# Side-chain recognition at the surface of arsenate reductase ArsC

Target, ArsC from Shewanella: MAAIEQYVELTPDFNVLFLCTHNACRSILAEAIARQLALGLPLTFMSAGSAPSGKVHPMTLKHLQQHGYSTAGLHSKSWEALADFSPDLVITVCDSAAGETCPLWLGNTPKLHWGLPDPSQLNVEDQDVLFFKIIRLLEGRIGALLRVDLKAEPRVLSAALQQIVLAHPLVD

Starting minibinder, 71 residues: MSKVTKDFKDLFAKAFERFPPEKREEPKKIFLDYLEDYVEKNKDKYSIKKLRDKAFVEANRLFRYLLKEFN

Structure prediction before any mutation:
């Protein structure tokens, strides 16, 4: 146990925070997908809300499970509950293009915006299509993020991160 | 086995297929034993939700180590 704990501490993780207002759907989708795709890599993914609902939406859990993603341990939480988690990157997922107000992270941490439509605004049949599109989009963006050289110079890293959304736009 | 440890057994189940089948059981046991000990040592320090978040970081770092040692 002690020797294993020593080895586990040899490589610090790159910490990513997915942020929205309620932490019930879109940021939970991003966390669940990212943590599973990144198993065994030196990255940690968390999500939070500025005004968390306290409950992960049941349709979020349904669609994650249907698409092969574990929902174990996912919970809605405040960014204040993650005080020990020092993000190296913050990614907002609210739909600013549709006029949704995004939470503002006030620290000096680099910020990206990966705007996503809110599937809860649609009827049930259209929700399934939109959940599928969002999951596939997040898989593409997260996959690209996992290929970024996180040890690159800050200007190179920033350019690579900003290219992700340009390379993986939300399309109809 | 605690609920927390069962959750991570499920989360990592497919990921353990990255080990050769004949070499898979020992790292699984190390993984589950470590996590169960971690949960037991920390269950009175944190809420169940915070414990899960912290245990995930430990689980993924341990899994990364095991991939290097047993692959």
């Amino acid at each position: 146990m002690a020797a294993i704990e020593q080895y586990v501490e040899l490589t610090p993780d790159f910490n990513v925070l997915f942020l929205c207002t309620h932490n019930a759907c879109r940021s939970i989708l991003a966390e669940a997908i990212a943590r599973q795709l990144a198993l065994g890599l030196p990255l940690t993914f968390m999500s939070a809300g500025s005004a968390p609902s306290g409950k992960v939406h049941p349709m979020t859990l349904k669609h994650l499970q249907q698409h092969g993603y574990s929902t174990a341990g996912l919970h809605s939480k405040s960014w204040e509950a993650l005080a020990d988690f020092s993000p190296d990157l913050v990614i907002t997922v609210c739909d600013s293009a549709a006029g949704e107000t995004c939470p503002l992270w006030l620290g000096n941490t680099p910020k990206l915006h990966w705007g996503l439509p809110d599937p809860s605004q649609l009827n049930v049949e259209d929700q399934d299509v939109l959940f599928f599109k969002i999951i596939r989009l997040l898989e593409g963006r997260i996959g690209a993020l996992l290929r970024v050289d996180l040890k690159a110079e800050p200007r190179v890293l920033s350019a690579a991160l900003q290219q992700i959304v340009l390379a993986h736009p939300l399309v109809d | 086995m605690s609920k927390v440890t069962k959750d991570f057994k499920d989360l990592f189940a497919k990921a353990f297929e990255r080990f050769p089948p004949e070499k898979r059981e020992e790292p699984k046991k190390i993984f589950l034993d470590y996590l169960e000990d971690y949960v037991e040592k920390n269950k009175d320090k944190y809420s169940i939700k915070k414990l899960r978040d912290k245990a995930f970081v430990e689980a993924n770092r341990l899994f990364r180590y095991l991939l290097k040692e047993f692959n």

The site ran from the target's N-terminal helix across Arg35, the Leu39 to Pro42 loop and the adjoining strand to loops bearing Ser70, Ala72, His75 and Asp84. The binder covered it mainly with helix 3, while helix 1 lay against target Leu39, Ser70 and Ala72. All structures were predicted, and every change in binding was computed from them rather than measured.

## 1. Y34R

With Y34R in helix 2, computed binding went up. The tyrosine had rested against target Met1, Ile4 and Glu5, whereas arginine only grazed Met1. Binder Glu58 gained a hydrogen bond to target Tyr7, so the benefit may have been indirect. This candidate became the incumbent, the basis for further substitutions.

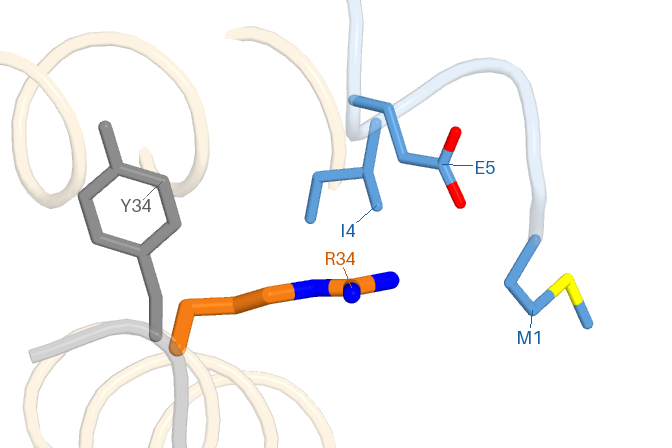
Y34R, with the old side chain gray, the new one orange, and target Met1, Ile4 and Glu5 blue. Each close-up shows one of several predicted models, with close polar atoms joined by dashes; the text goes by what most predictions agree on, which may be fewer bonds.

## 2. F8Y and F56Y

Two added hydroxyls, F8Y and F56Y, sent computed binding up, and both were kept. In helix 3, Tyr56 retained target Arg35, exchanged Leu39 for Thr44 and Met46, and hydrogen-bonded to the Phe45 backbone. Binder position 8 remained peripheral, making the new bond a plausible explanation, though neither substitution was tested alone.

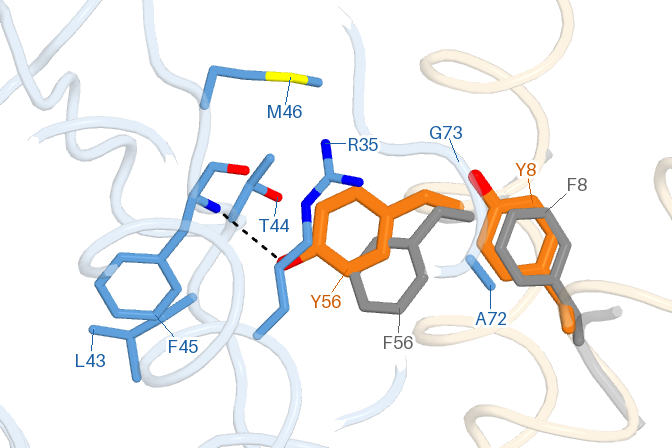
F56Y and F8Y with target Arg35, Thr44, Phe45, Met46 and Ala72.

## 3. Y8N and F63I

Computed binding went down with Y8N and F63I. Binder Asn8 lost the tyrosine's faint contacts. In helix 3, Phe63 had covered target Leu39 and Gly40, but isoleucine scarcely reached Gly40. A broad ring may suit this loop better than a shorter, branched side chain.

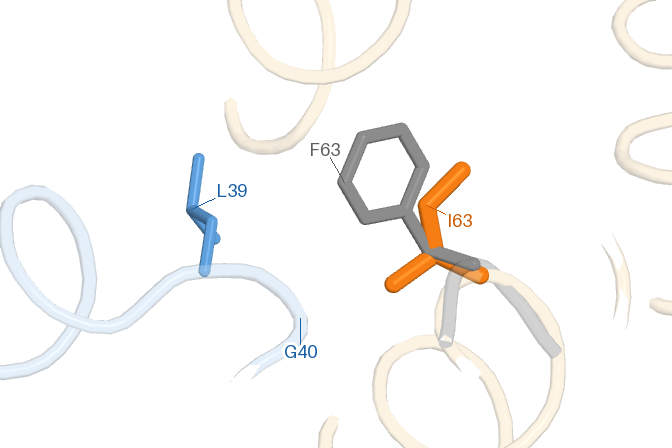
F63I beside target Leu39 and Gly40.

## 4. L11M and K49G

Pairing L11M with K49G moved computed binding up, giving a new incumbent. In helix 1, Met11 kept leucine's contacts with target Gln36, Leu39 and Ser70, added Arg35 and Ala72, and hydrogen-bonded through its backbone to Gln36. Its flexible, nonpolar chain may have fitted this patch more fully. In helix 3, Gly49 replaced packing against target His75 with a backbone hydrogen bond, so either substitution could have contributed.

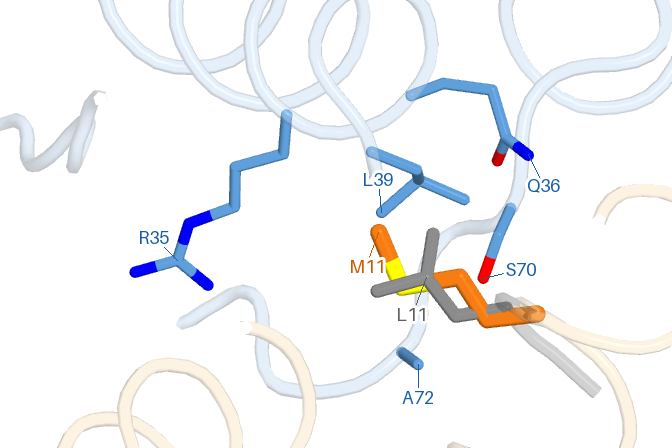
L11M among target Arg35, Gln36, Leu39, Ser70 and Ala72.

## 5. F12L and Y65F

On introducing F12L and Y65F, computed binding went down sharply. Binder Leu12 still met target Leu39, and Phe65 kept target Ala3 and Tyr7 while adding Ile4. However, binder Met11 lost its hydrogen bond to target Gln36 and its contact with Ala72. The Phe12 ring may have supported its neighbour, but the contacts hardly explained so large a fall.

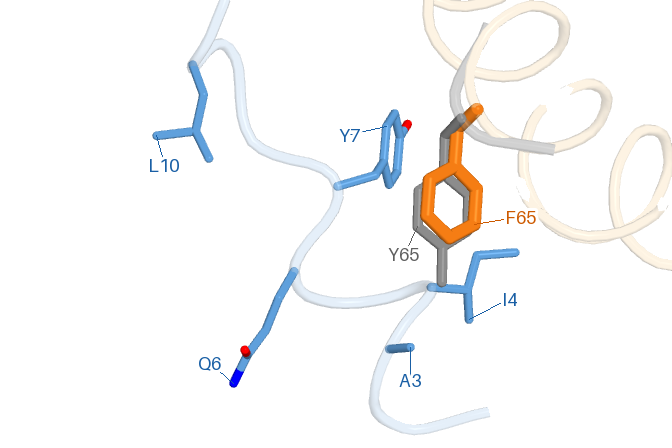
Y65F near target Ala3, Ile4 and Tyr7.

## 6. N60R and L62V

The helix 3 pair N60R and L62V brought computed binding down. Binder Asn60 had hydrogen-bonded to the target backbone at Gly40 and Leu41; arginine bonded to Leu41, Leu43 and Thr44 and formed a salt bridge with Asp13. Meanwhile, valine lost leucine's contact with target Tyr7, and binder Arg18 and Asp53 each lost a polar link. Accommodating arginine may have cost more than its bonds returned.

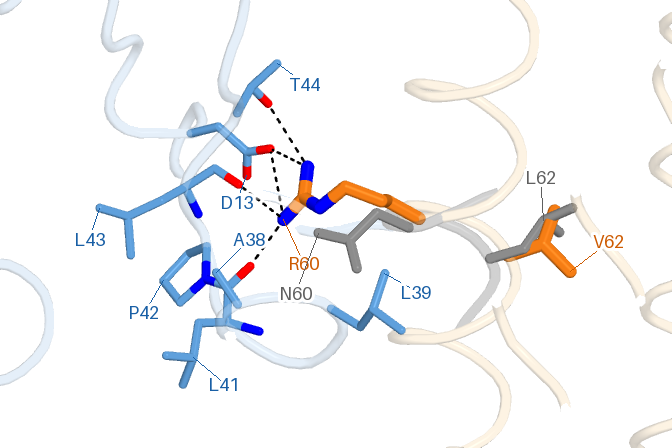
N60R and L62V with target Asp13, Leu41, Leu43 and Thr44.

## 7. E58D

E58D left computed binding about level, and the incumbent stood. The shorter acid in helix 3 gave up packing and hydrogen bonding with target Tyr7 and merely brushed Ile4. A salt bridge between binder Arg61 and target Asp13 may have compensated.

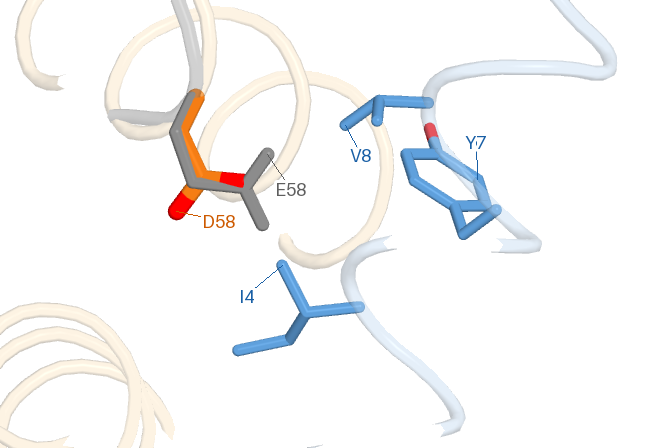
E58D beside target Ile4, Tyr7 and Val8.

## 8. E58F

Computed binding held steady with E58F. Phenylalanine lay against target Val8 instead of Tyr7, and binder Arg61 again paired with target Asp13. The glutamate's hydrogen bond therefore appeared replaceable.

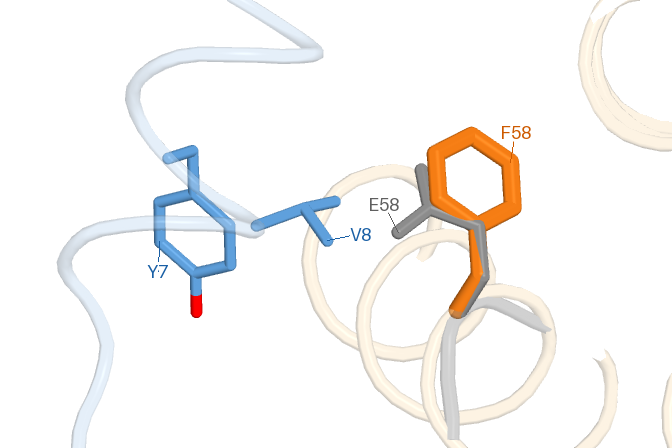
E58F with target Tyr7 and Val8.

## 9. Y8F and R34Y

Restoring two starting residues, Y8F and R34Y, made little difference to computed binding. Either ring at binder position 8 met target Ala72, and Tyr34 reached target Ile4 and Tyr7 where arginine had no stable partner. The contacts did not explain why arginine's earlier advantage was absent here. The incumbent kept Tyr8 and Arg34.

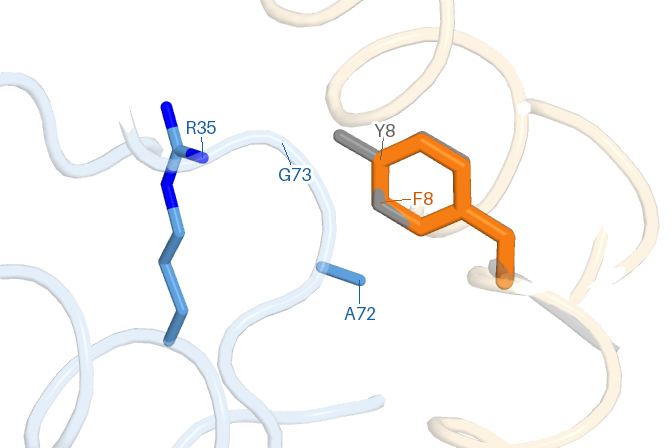
Y8F near target Arg35, Ala72 and Gly73.

## 10. K9L

After K9L, computed binding was essentially unchanged. Neither lysine nor leucine at this helix 1 position made lasting contact with the target, so the added hydrophobicity presumably had nothing to engage.

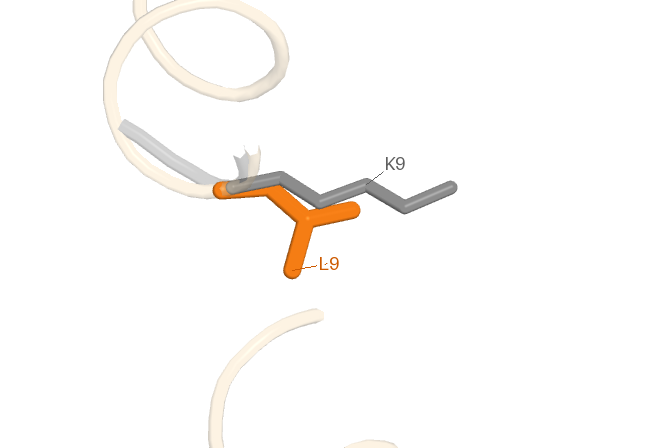
K9L, with no target residue near enough to be drawn.

## 11. F12V and E69W

For the candidate carrying F12V and E69W, computed binding went down. Near the binder's C-terminus, Trp69 reached target Ala3, where glutamate had been unengaged. Binder Val12 still touched target Leu39, but neighbouring Met11 lost its hold on target Arg35 and Gln36. As in candidate 5, removing the ring coincided with disturbance next door.

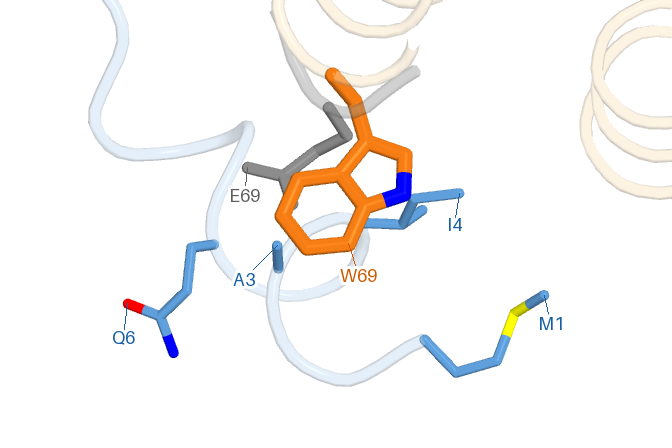
E69W beside target Met1, Ala3, Ile4 and Gln6.

## 12. M11E and Y56W

Together, M11E and Y56W pushed computed binding down. Binder Glu11 formed a salt bridge with target Arg35 and a hydrogen bond with Ser70, but abandoned Gln36, Leu39 and Ala72. Binder Trp56 lay against target Arg35 and Leu39 without tyrosine's bond to the Phe45 backbone. Either loss could have mattered.

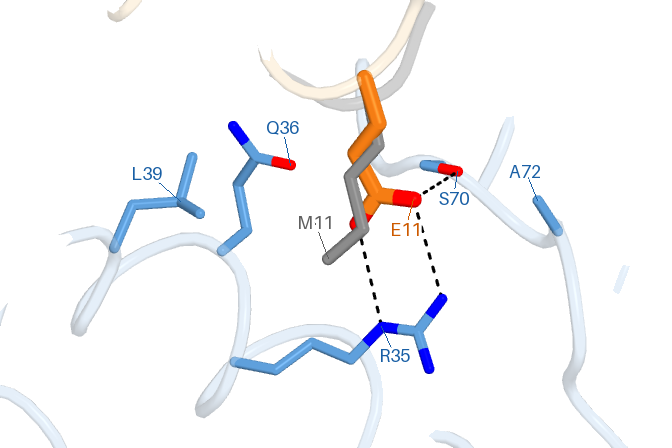
M11E among target Arg35, Gln36, Leu39, Ser70 and Ala72.

## 13. M11R and E58V

Computed binding went down when M11R accompanied E58V. Binder Arg11 hydrogen-bonded to target Ser70 and the Ala72 backbone but left Arg35, Gln36 and Leu39. Binder Val58 lost target Tyr7 and only skimmed Val8. Since position 58 had tolerated other substitutions, losing methionine seemed the likelier cause.

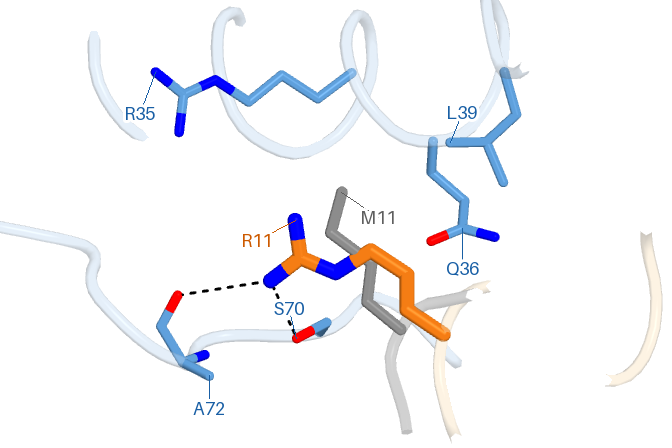
M11R with target Arg35, Gln36, Leu39, Ser70 and Ala72.

## 14. K50M and L62V

With K50M and L62V, computed binding stayed about where it was. Binder position 50 surrendered its salt bridge to target Asp84, and position 62 its packing against target Tyr7, leaving only glancing contacts. Neither interaction appeared essential, which pointed toward N60R as the liability in candidate 6.

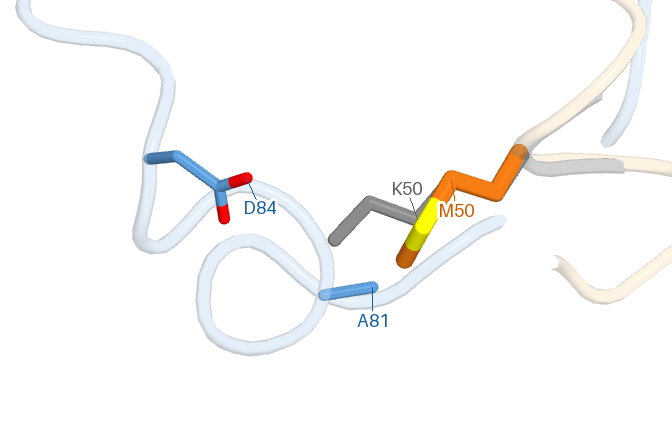
K50M near target Ala81 and Asp84.

## 15. M11S and R61K

M11S and R61K took computed binding down. Binder Lys61 preserved arginine's contact with target Tyr7 and added Val8, whereas Ser11 hardly reached target Gln36, Ser70 and Ala72. Serine was probably too small to cover the surface methionine had occupied.

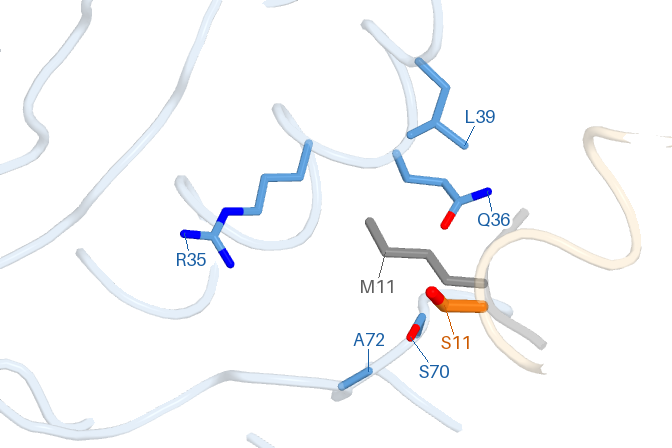
M11S amid target Arg35, Gln36, Leu39, Ser70 and Ala72.

## 16. D7G and F12Y

The helix 1 substitutions D7G and F12Y produced no clear shift in computed binding. Glycine loosened aspartate's contact with target Ala72, while tyrosine maintained phenylalanine's with Leu39. Binder Met11 lost target Ala72 but kept its bond to Gln36, consistent with a supporting role for an aromatic neighbour.

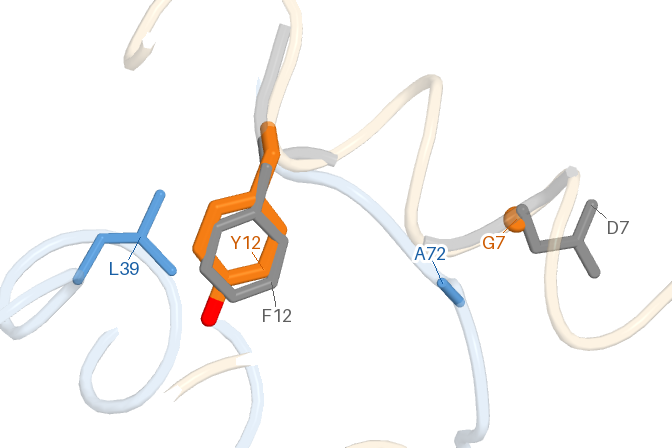
D7G and F12Y with target Leu39 and Ala72.

## 17. N60S and R61V

Computed binding scarcely moved with N60S and R61V. Serine lost asparagine's hydrogen bonds to target Gly40 and Leu41, while valine replaced arginine against target Tyr7. Binder Arg64 gained a bond to the target's Leu41 backbone, perhaps offsetting the loss.

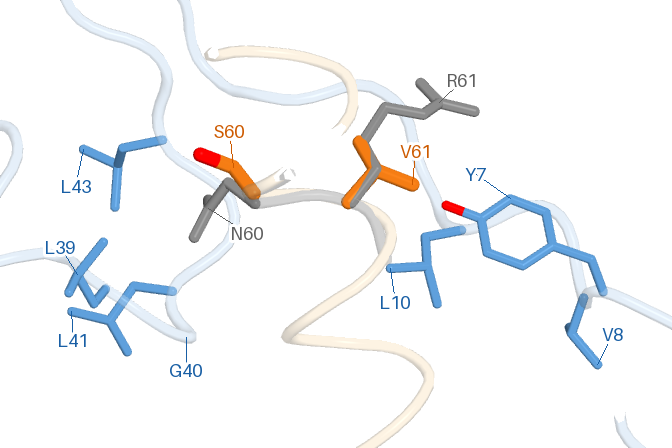
R61V and N60S with target Tyr7, Gly40 and Leu41.

## What the predictions favored

Candidate 4 was best overall, carrying F8Y, L11M, Y34R, K49G and F56Y. Its interface was confidently predicted, and its computed binding stood far above that of the starting design.

Its sequence: MSKVTKDYKDMFAKAFERFPPEKREEPKKIFLDRLEDYVEKNKDKYSIGKLRDKAYVEANRLFRYLLKEFN

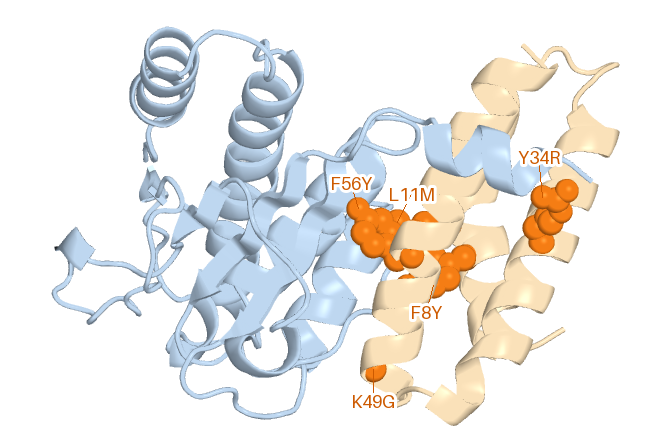
The final complex, with the target pale blue, the binder pale orange, and side chains differing from the start as orange spheres.

On binder helix 1, the predictions favored a long, flexible, nonpolar residue at position 11, spanning target Arg35, Gln36, Leu39, Ser70 and Ala72, beside an aromatic ring at position 12. On helix 3, they favored Tyr56 hydrogen-bonded to the target strand and Phe63 over target Leu39 and Gly40, with Gly49 and Tyr65 also worth retaining. These preferences were inferred from paired substitutions, so individual contributions remained uncertain. Binder Asp53 and Arg64 made salt bridges in the best design but were never varied.

Binder positions 7, 9, 50, 58, 61 and 62 tolerated change, and position 60 accepted a small polar residue. The predictions argued against charged or very small side chains at 11, aliphatic ones at 12 and arginine at 60. New salt bridges did not secure better computed binding when existing packing and backbone hydrogen bonds were lost alongside them.